# Side-chain requirements of a minibinder against the resolvase RecU

The surface that the binder covers on RecU, the Holliday junction resolvase of *Mycoplasmoides*, is assembled from helices, strands and the loops around them. It mixes exposed aromatic and aliphatic side chains with acids and amides. An 87-residue minibinder lies across this surface, engaging it mainly through its second and third helices.

Target sequence: MQFYQNRGMFTETLVNNTIDWYYMQNIAFFKKNHVPLKLNKIDKSNRRIYGQILKAGLDYYGLYQGQYIEFEVKETQQPDFMLTQLKKHQFYQMQRIEKFGGITFLILNFLCAEKIYFIPFAAIEKLKQEQIKKISLEWCQKNAREMQIHFPGIIKWLDFLNKK

Starting binder sequence: DIEESVRELEAEADREFEEAAREIRSERARSSRRRRRRRYRRHRVRAARSRFRELARQMSEQATPSNLDDYAERYRRFFARILRSLR

Co-folded model of the target and the binder:
């Protein structure tokens, strides 16, 4: 498995900073999901652990005023985000949480344009129903809400939970 | 003076981003994987640089003499987080 995915991701740094800020302001509780492992074997003689990476939920989870929230953070260097980069199990997790009354969304950073968008699950679901295979920068400019970076590196995703 | 303090912070950030960009340009890329990673890192430095210019502008608009030190400290803390993520 490739080790370099998401390490040092700029958008994740904004998210982590915002998580700390939400907690310190007594607004909400969020945490990053760690990759769960299923232990298959422990070889004590060689100090080795053999395991497999399990399919996990979304990158982040939390609570806001009793609402359960999970969200994913993605970046692209292209003006398009291919929906295949949101894995099937991530989409099904979002759908499942929404079915039970939770809230899910995607934070999408287009690095080429230096713009961050809030993409609610309903929009992702609609795109899939229409057999659209990507979220383009152009689509976001017309159909999504841009997230601003507040001083000092806060992106306030909770402000986007109600539609406008 | 708020504008002078903000200019000094922005200049410091620009110097660090320029150094990071220079380091990336000087790296030998022997494989397609290393070349792709180098391109990705260049894009991240450029994006970070642009964002810190915007944050400096926000500080100039929002800070007062009484809270400038707090703004500067929070700017520096976030800058340190970003710089670590680029390396």
């Amino acid at each position: 498995m490739q080790f370099y995915q998401n390490r040092g991701m700029f958008t994740e740094t904004l998210v982590n900073n915002t998580i700390d800020w939400y907690y310190m302001q007594n607004i909400a509780f969020f945490k990053k999901n760690h990759v769960p492992l299923k232990l298959n074997k422990i070889d004590k003689s060689n100090r080795r652990i053999y395991g497999q990476i399990l399919k996990a939920g979304l990158d982040y989870y939390g609570l806001y005023q009793g609402q359960y929230i999970e969200f994913e953070v993605k970046e692209t260097q292209q003006p398009d985000f291919m929906l295949t980069q949101l894995k099937k199990h991530q989409f099904y997790q979002m759908q499942r949480i929404e079915k039970f009354g939770g809230i899910t969304f995607l934070i999408l950073n287009f690095l080429c344009a230096e713009k961050i968008y809030f993409i609610p699950f309903a929009a992702i679901e609609k795109l899939k129903q229409e057999q659209i295979k990507k979220i383009s920068l152009e689509w976001c400019q017309k159909n999504a809400r841009e997230m601003q970076i507040h001083f000092p590196g806060i992106i306030k995703w909770l402000d986007f939970l109600n539609k406008k | 003076d708020i504008e002078e303090s903000v200019r000094e912070l922005e200049a410091e950030a620009d110097r660090e981003f320029e150094e990071a960009a220079r380091e990336i340009r000087s790296e030998r890329a022997r494989s397609s994987r290393r070349r792709r990673r180098r391109r990705y890192r260049r894009h991240r430095v450029r994006a970070a640089r642009s964002r810190f210019r915007e944050l400096a502008r926000q500080m100039s608009e929002q800070a007062t003499p009484s809270n400038l030190d707090d703004y500067a400290e929070r700017y520096r803390r976030f800058f340190a987080r970003i710089l670590r993520s680029l390396r």

All structures and binding outcomes described here are predicted computationally rather than measured. Each variant carries one mutation and is compared with the parent, meaning the best design up to that point.

## The loop around target Phe151

The L55F variant, altered in helix 2, ranks lower than the starting design. In the parent, binder Leu55 rests against target Phe151, whereas the variant cannot be placed reliably on the target. A rigid aromatic ring may be too bulky for the space that leucine occupies, although there are no dependable new contacts with which to check this.

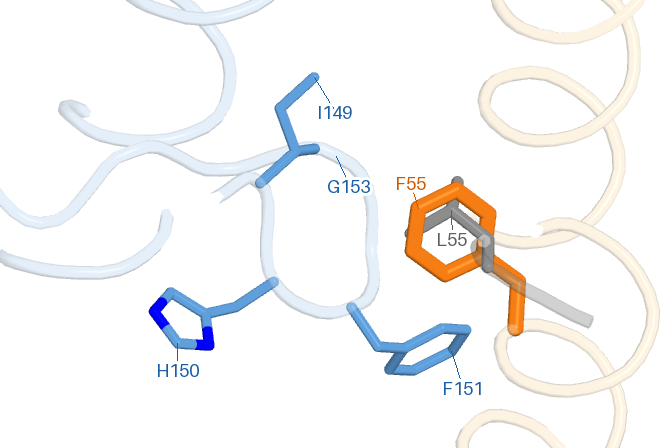
L55F beside target Ile149, His150, Phe151 and Gly153, with the old side chain in gray, the new one in orange and target residues in blue. In every panel, a dashed line is a polar contact in that particular model; the text goes by what most predictions agree on, which may be fewer bonds.

In helix 3, Y71D is disfavored by the calculation. Binder Tyr71 also lies against target Phe151, and with aspartate in its place no trustworthy binding geometry emerges. A short, charged side chain is presumably a poor partner for a phenyl ring, since it offers little nonpolar surface and is costly to remove from water.

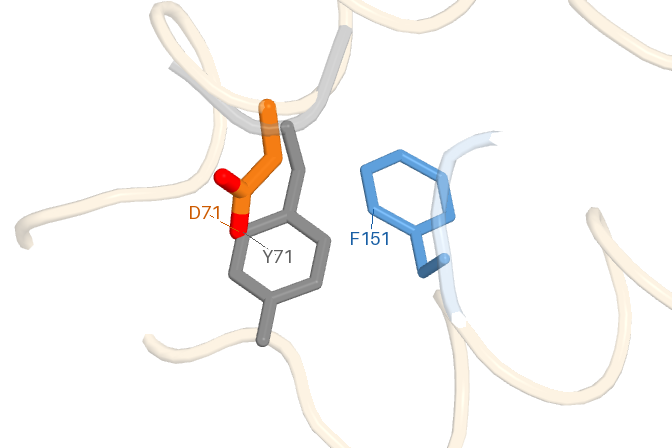
Y71D near target Phe151, with the variant superimposed on the parent's pose.

## Target Asp20, Glu75 and their neighbors

With R81N, in helix 3, predicted affinity is lower. Binder Arg81 forms a salt bridge with target Asp20 in the parent, while the variant's position on the target is uncertain. Asparagine has neither the charge nor the reach of arginine, so loss of the ion pair is a plausible cause.

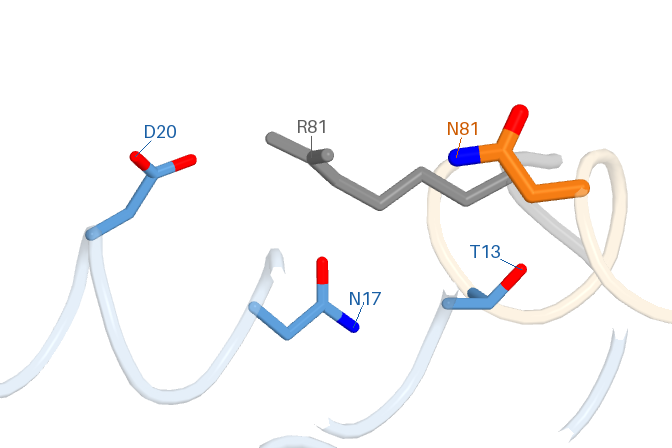
R81N with target Thr13, Asn17 and Asp20.

The Y40T mutation in helix 2 gives a poorer predicted binder. Binder Tyr40 hydrogen-bonds to target Glu75 and leans against target Gln77. The calculation finds no convincing arrangement for the threonine variant. Threonine retains a hydroxyl, but probably holds it too close to the backbone to do the work of the longer tyrosine.

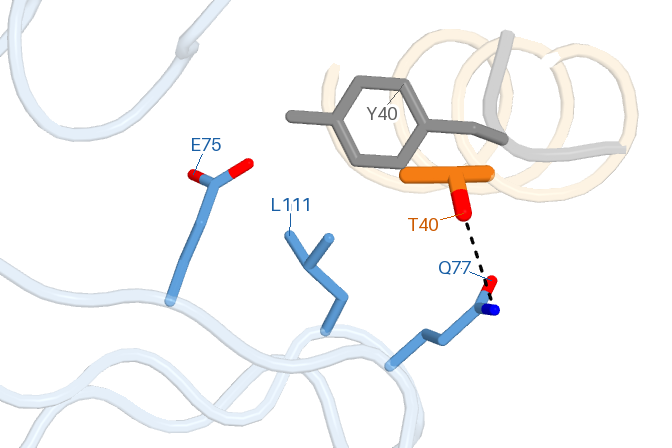
Y40T with target Glu75, Gln77 and Leu111.

One turn along the same helix, R44Q ranks higher and becomes the parent. Binder Arg44 hydrogen-bonds to the backbone of target Gly8 and lies against Met9 and Phe10. Gln44 keeps the Met9 contact and hydrogen-bonds instead to target Glu75, while binder Arg81 gains a hydrogen bond to target Asn17. The shorter amide seems to fit this site better, even though charge alone would recommend arginine near a glutamate.

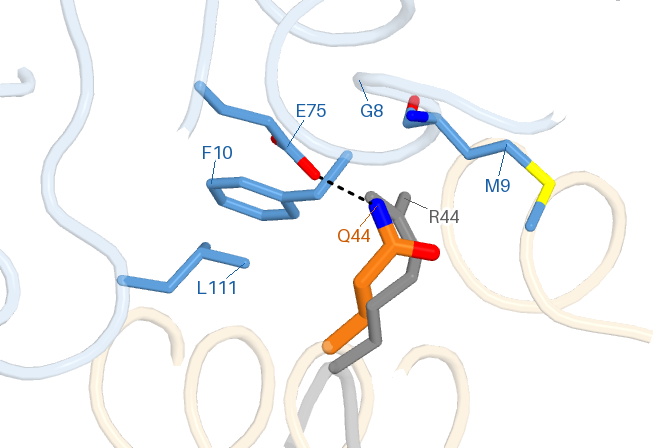
R44Q among target Gly8, Met9, Phe10, Glu75 and Leu111.

## The rings of target Phe151 and Pro152

R74Q, in helix 3, is favored by the calculation and is carried forward. Binder Arg74 contacts target Phe151 and Pro152, whereas Gln74 here contacts only the proline. Nearby, binder Leu55 gains contact with target Gly153, and binder Phe78 loses it with Pro152. A smaller, neutral residue may let the helices settle differently against the loop, but these exchanges do not clearly explain the gain.

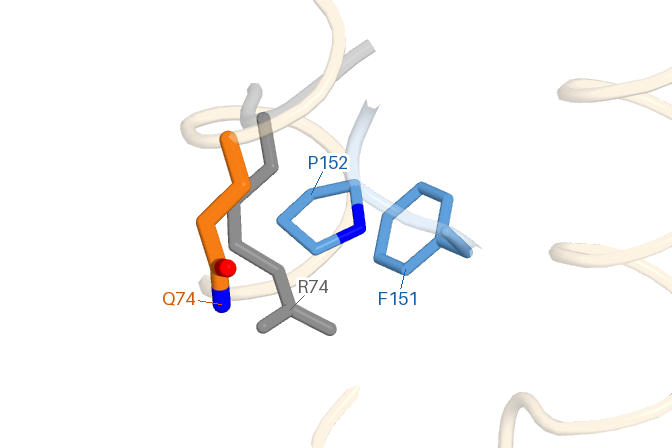
R74Q next to target Phe151 and Pro152.

The M59L variant ranks about level with the parent, so methionine stays at this helix 2 position. Both side chains pack against target Phe151, suggesting that either aliphatic shape can cover this part of the ring. A hydrogen bond from binder Tyr40 to the backbone of target Gly8 disappears without evident cost.

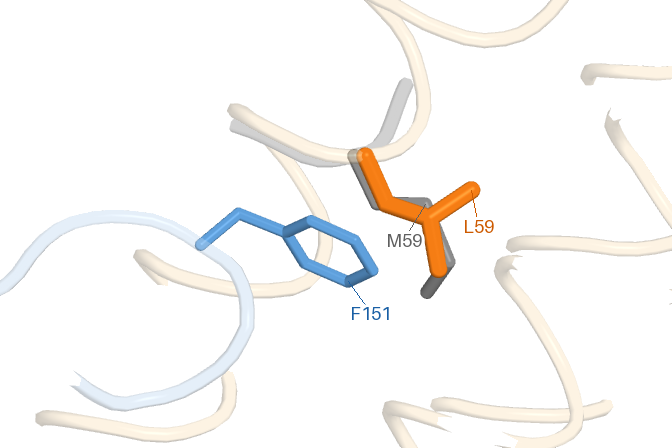
M59L next to target Phe151.

## Helix 2 over target Gln77, Asn109 and Glu114

H43L is far superior by the score, and this variant takes over as parent. Binder His43, which adjoins target Gln77 in the starting design, by this stage packs against target Leu111 and hydrogen-bonds to its backbone. Leu43 gives up that bond and lies against Gln77.

Packing also spreads along the helix: binder Tyr40 meets target Glu75, binder Arg51 meets target Ile116, and binder Leu55 meets target Ile149, although Tyr40 loses its bond to the target Gly8 backbone. The benefit may therefore come from closer seating of the whole helix, which could outweigh the lost hydrogen bonds.

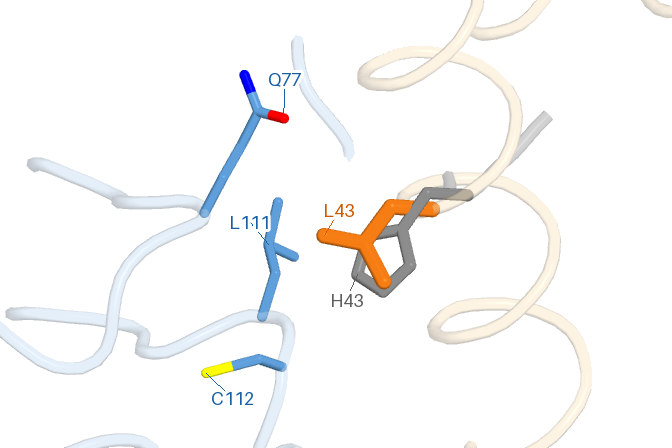
H43L with target Gln77, Leu111 and Cys112.

A turn further on, A47Q yields a better predicted binder and is retained. Binder Ala47 only grazes target Leu111 and Glu114. Gln47 extends to pack against target Phe10 and Glu114 and hydrogen-bonds to Asn109, apparently filling vacant space while finding a partner for its amide. Binder Arg39 and the backbone of binder Arg36 also gain hydrogen bonds to target Gln77, as the contact between binder Arg51 and target Ile116 lapses.

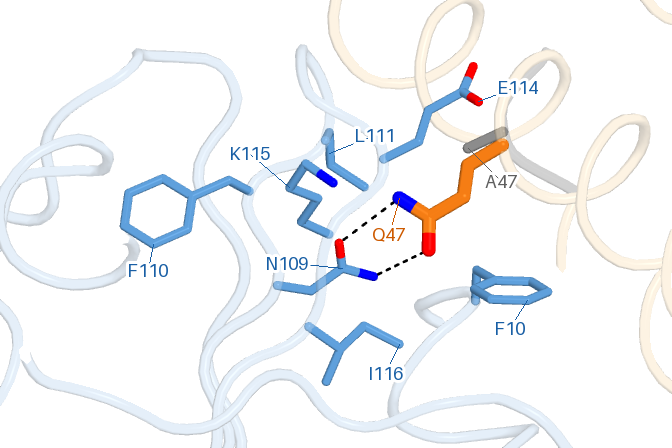
A47Q among target Phe10, Asn109, Phe110, Leu111, Glu114, Lys115 and Ile116.

## The middle and C-terminal end of helix 3

For Y75S, predicted affinity is lower than the parent's. Binder Tyr75 packs against target Phe151, which serine scarcely reaches. Contacts shift elsewhere too: binder Gln44 gains a hydrogen bond to the target Gly8 backbone but leaves Leu111, and binder Arg81 moves its packing from target Thr13 to Asn17, which binder Phe78 releases. The simplest reading is that the small serine leaves part of Phe151 uncovered.

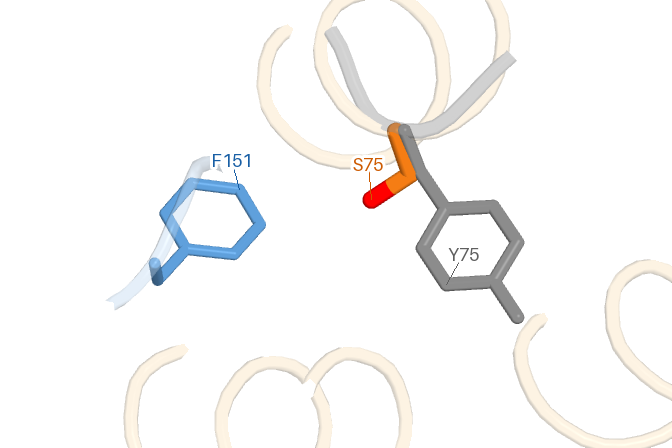
Y75S beside target Phe151.

Near the C-terminus, L86I leaves the ranking essentially unchanged and is not kept. Binder Leu86 makes only glancing contact with target Phe10, and isoleucine is similarly marginal against target Gly8. With so little surface engaged, the branching of the side chain probably matters little.

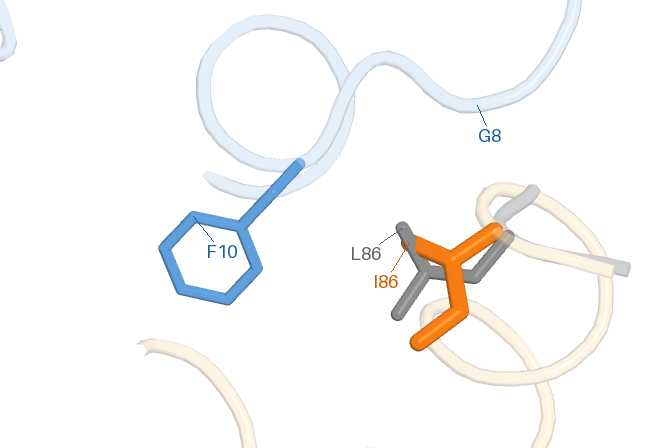
L86I near target Gly8 and Phe10.

R84A is neither favored nor disfavored, and the parent stands. Neither arginine nor alanine at this binder position has a persistent contact with the target, which fits the indifference to losing a long, charged side chain. A main-chain hydrogen bond between binder Ser85 and target Gly8 is lost with no apparent penalty.

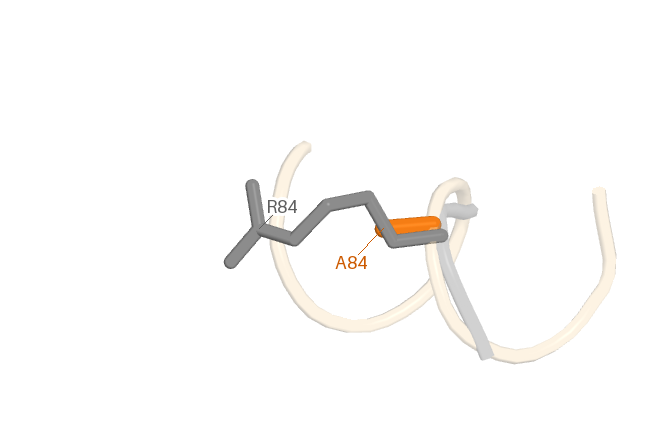
R84A, with no target residue close enough to be drawn.

## Helix 2 beside target Glu75 and Gln77

The Q44I variant ranks far lower than the parent. Binder Gln44 now packs against target Met9 and Leu111 while hydrogen-bonding to Glu75 and the backbone of Phe10. Isoleucine packs against target Phe10 and Leu111, but its side chain cannot form hydrogen bonds and probably leaves these polar groups without a partner. Together with the arginine result, this suggests that the site needs both the polarity and the length of glutamine.

More distant changes may add to the penalty. Binder Arg81 loses its salt bridge with target Asp20 and its contact with Asn16, and the backbone of binder Tyr40 loses its bond to target Gln77. A new contact between binder Phe78 and target Thr13 evidently does not compensate.

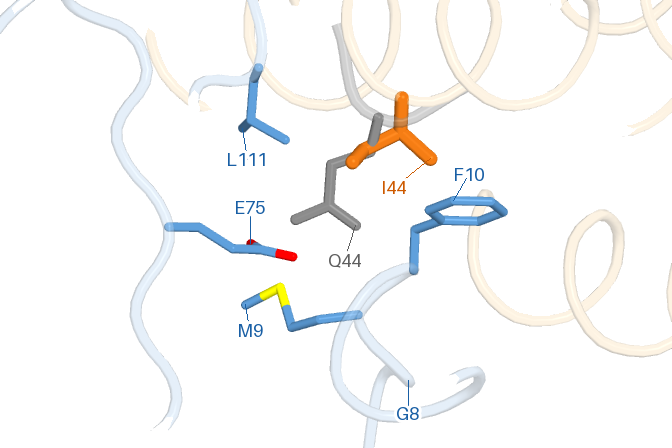
Q44I among target Gly8, Met9, Phe10, Glu75 and Leu111.

With R36H, predicted affinity is about the same, and arginine remains. Binder residue 36 hydrogen-bonds to target Gln77 through its backbone, an interaction that survives the mutation. Histidine adds packing and a side-chain hydrogen bond to Gln77, while the link between binder Ser85 and target Gly8 is lost. Additional local contacts thus need not improve the design as a whole.

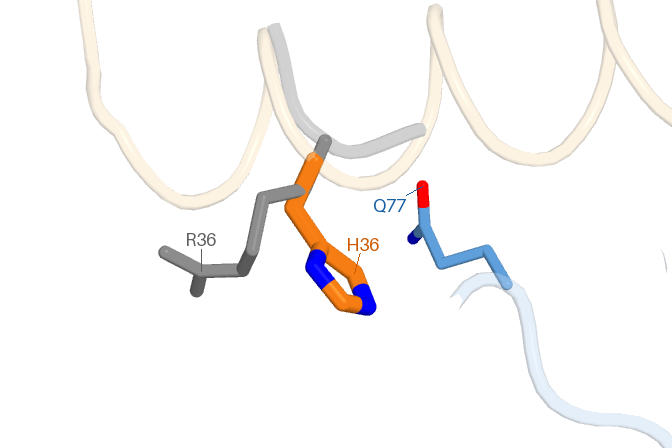
R36H next to target Gln77.

## Around target Phe151, Glu114 and Pro152

Q62M, late in helix 2, ranks alongside the parent and is not adopted. Binder Gln62 just brushes target Phe151, whereas methionine packs against it. Other binder side chains already surround the ring, so further nonpolar cover may have little to add.

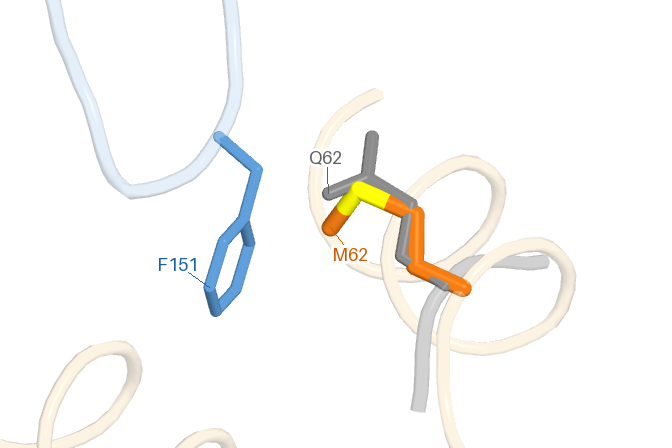
Q62M beside target Phe151.

In helix 3, Y71M gives a comparable predicted binder, leaving the parent in place. Methionine preserves the contact that binder Tyr71 makes with target Phe151, though the main-chain bond from binder Ser85 to target Gly8 drops out. Set against the aspartate variant, this implies that position 71 needs nonpolar surface but not necessarily an aromatic ring.

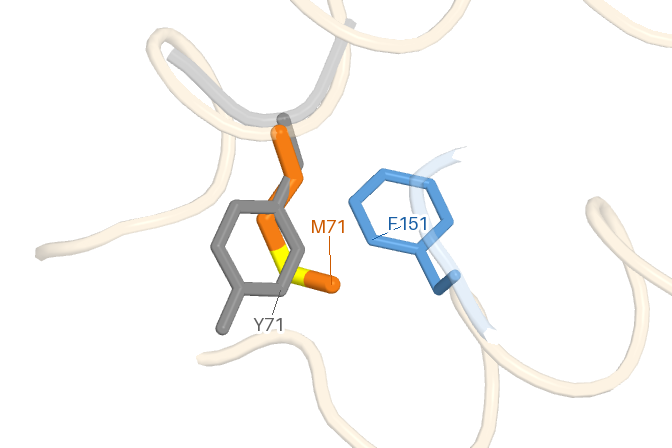
Y71M beside target Phe151.

The helix 2 mutation S50N is roughly equivalent by the score and is not carried forward. Binder Ser50 hydrogen-bonds to target Glu114, and asparagine keeps that bond while adding some packing. Meanwhile, binder Tyr40 and Glu54 stop packing against target Glu75 and Ile149, respectively. Either small hydrogen-bond donor appears adequate for this carboxylate.

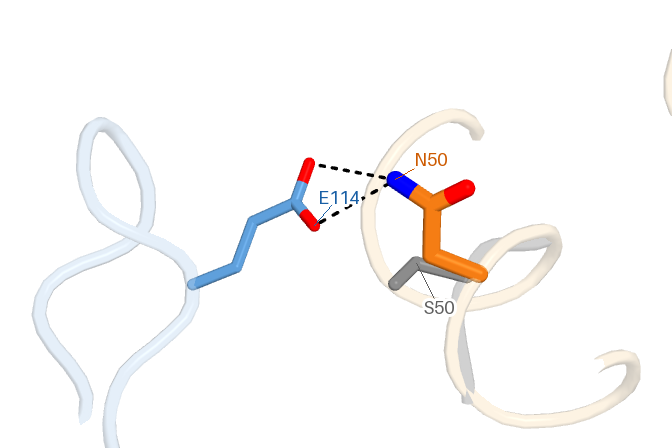
S50N next to target Glu114.

Q74W, in helix 3, is strongly disfavored by the calculation. In the current parent, binder Gln74 touches target Phe151 and Pro152. Tryptophan keeps Pro152, leaves Phe151 and reaches target Trp21 and Met24. At the same time, binder Gln58 loses its packing with target His150, and the backbone of binder Tyr40 loses its bond to target Gln77. Despite its new hydrophobic partners, the indole may wedge the binder out of position, consistent with glutamine also outranking the larger arginine here.

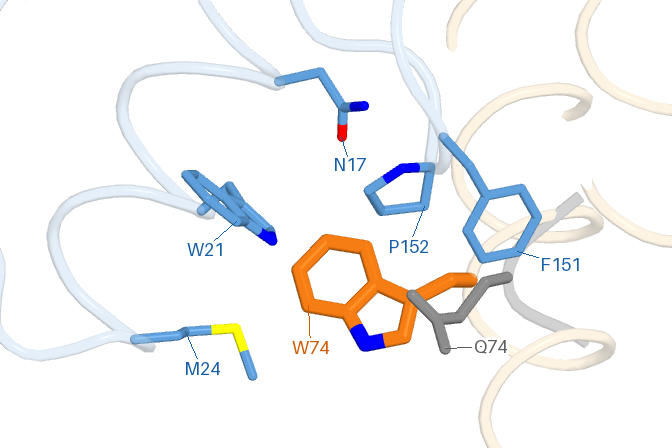
Q74W among target Asn17, Trp21, Met24, Phe151 and Pro152.

## The interface as a whole

The best design combines H43L, R44Q, A47Q and R74Q. It ranks far higher than the starting design, and its interface is predicted with confidence.

Final binder sequence: DIEESVRELEAEADREFEEAAREIRSERARSSRRRRRRRYRRLQVRQARSRFRELARQMSEQATPSNLDDYAEQYRRFFARILRSLR

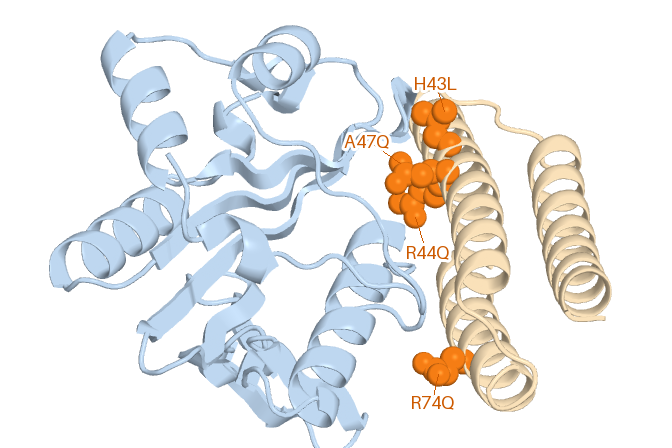
The final complex, with the target in pale blue, the binder in pale orange and side chains that differ from the start as orange spheres.

Along helix 2, the predictions favor close packing combined with well-placed polar groups. Binder Tyr40 and Gln44 hydrogen-bond to target Glu75, binder Leu43 lies against target Gln77 and Leu111, and binder Gln47 reaches target Phe10 and Asn109. Serine or asparagine at binder position 50 serves target Glu114. On helix 3, the long, cationic Arg81 is preferred opposite target Asp20, while binder Phe78 and Ile82, which are not varied, cover target Leu14 and Phe10.

Around target Phe151, the predictions favor nonpolar cover of suitable size from the binder: leucine at 55, methionine or leucine at 59, tyrosine or methionine at 71, and tyrosine at 75, with a modest, neutral glutamine at 74. The mutations tried at binder positions 36, 62, 84 and 86 make little difference. The calculations argue against added aromatic bulk at 55 or 74, short polar replacements at 40, 71, 75 or 81, and a branched hydrocarbon in place of the amide at 44.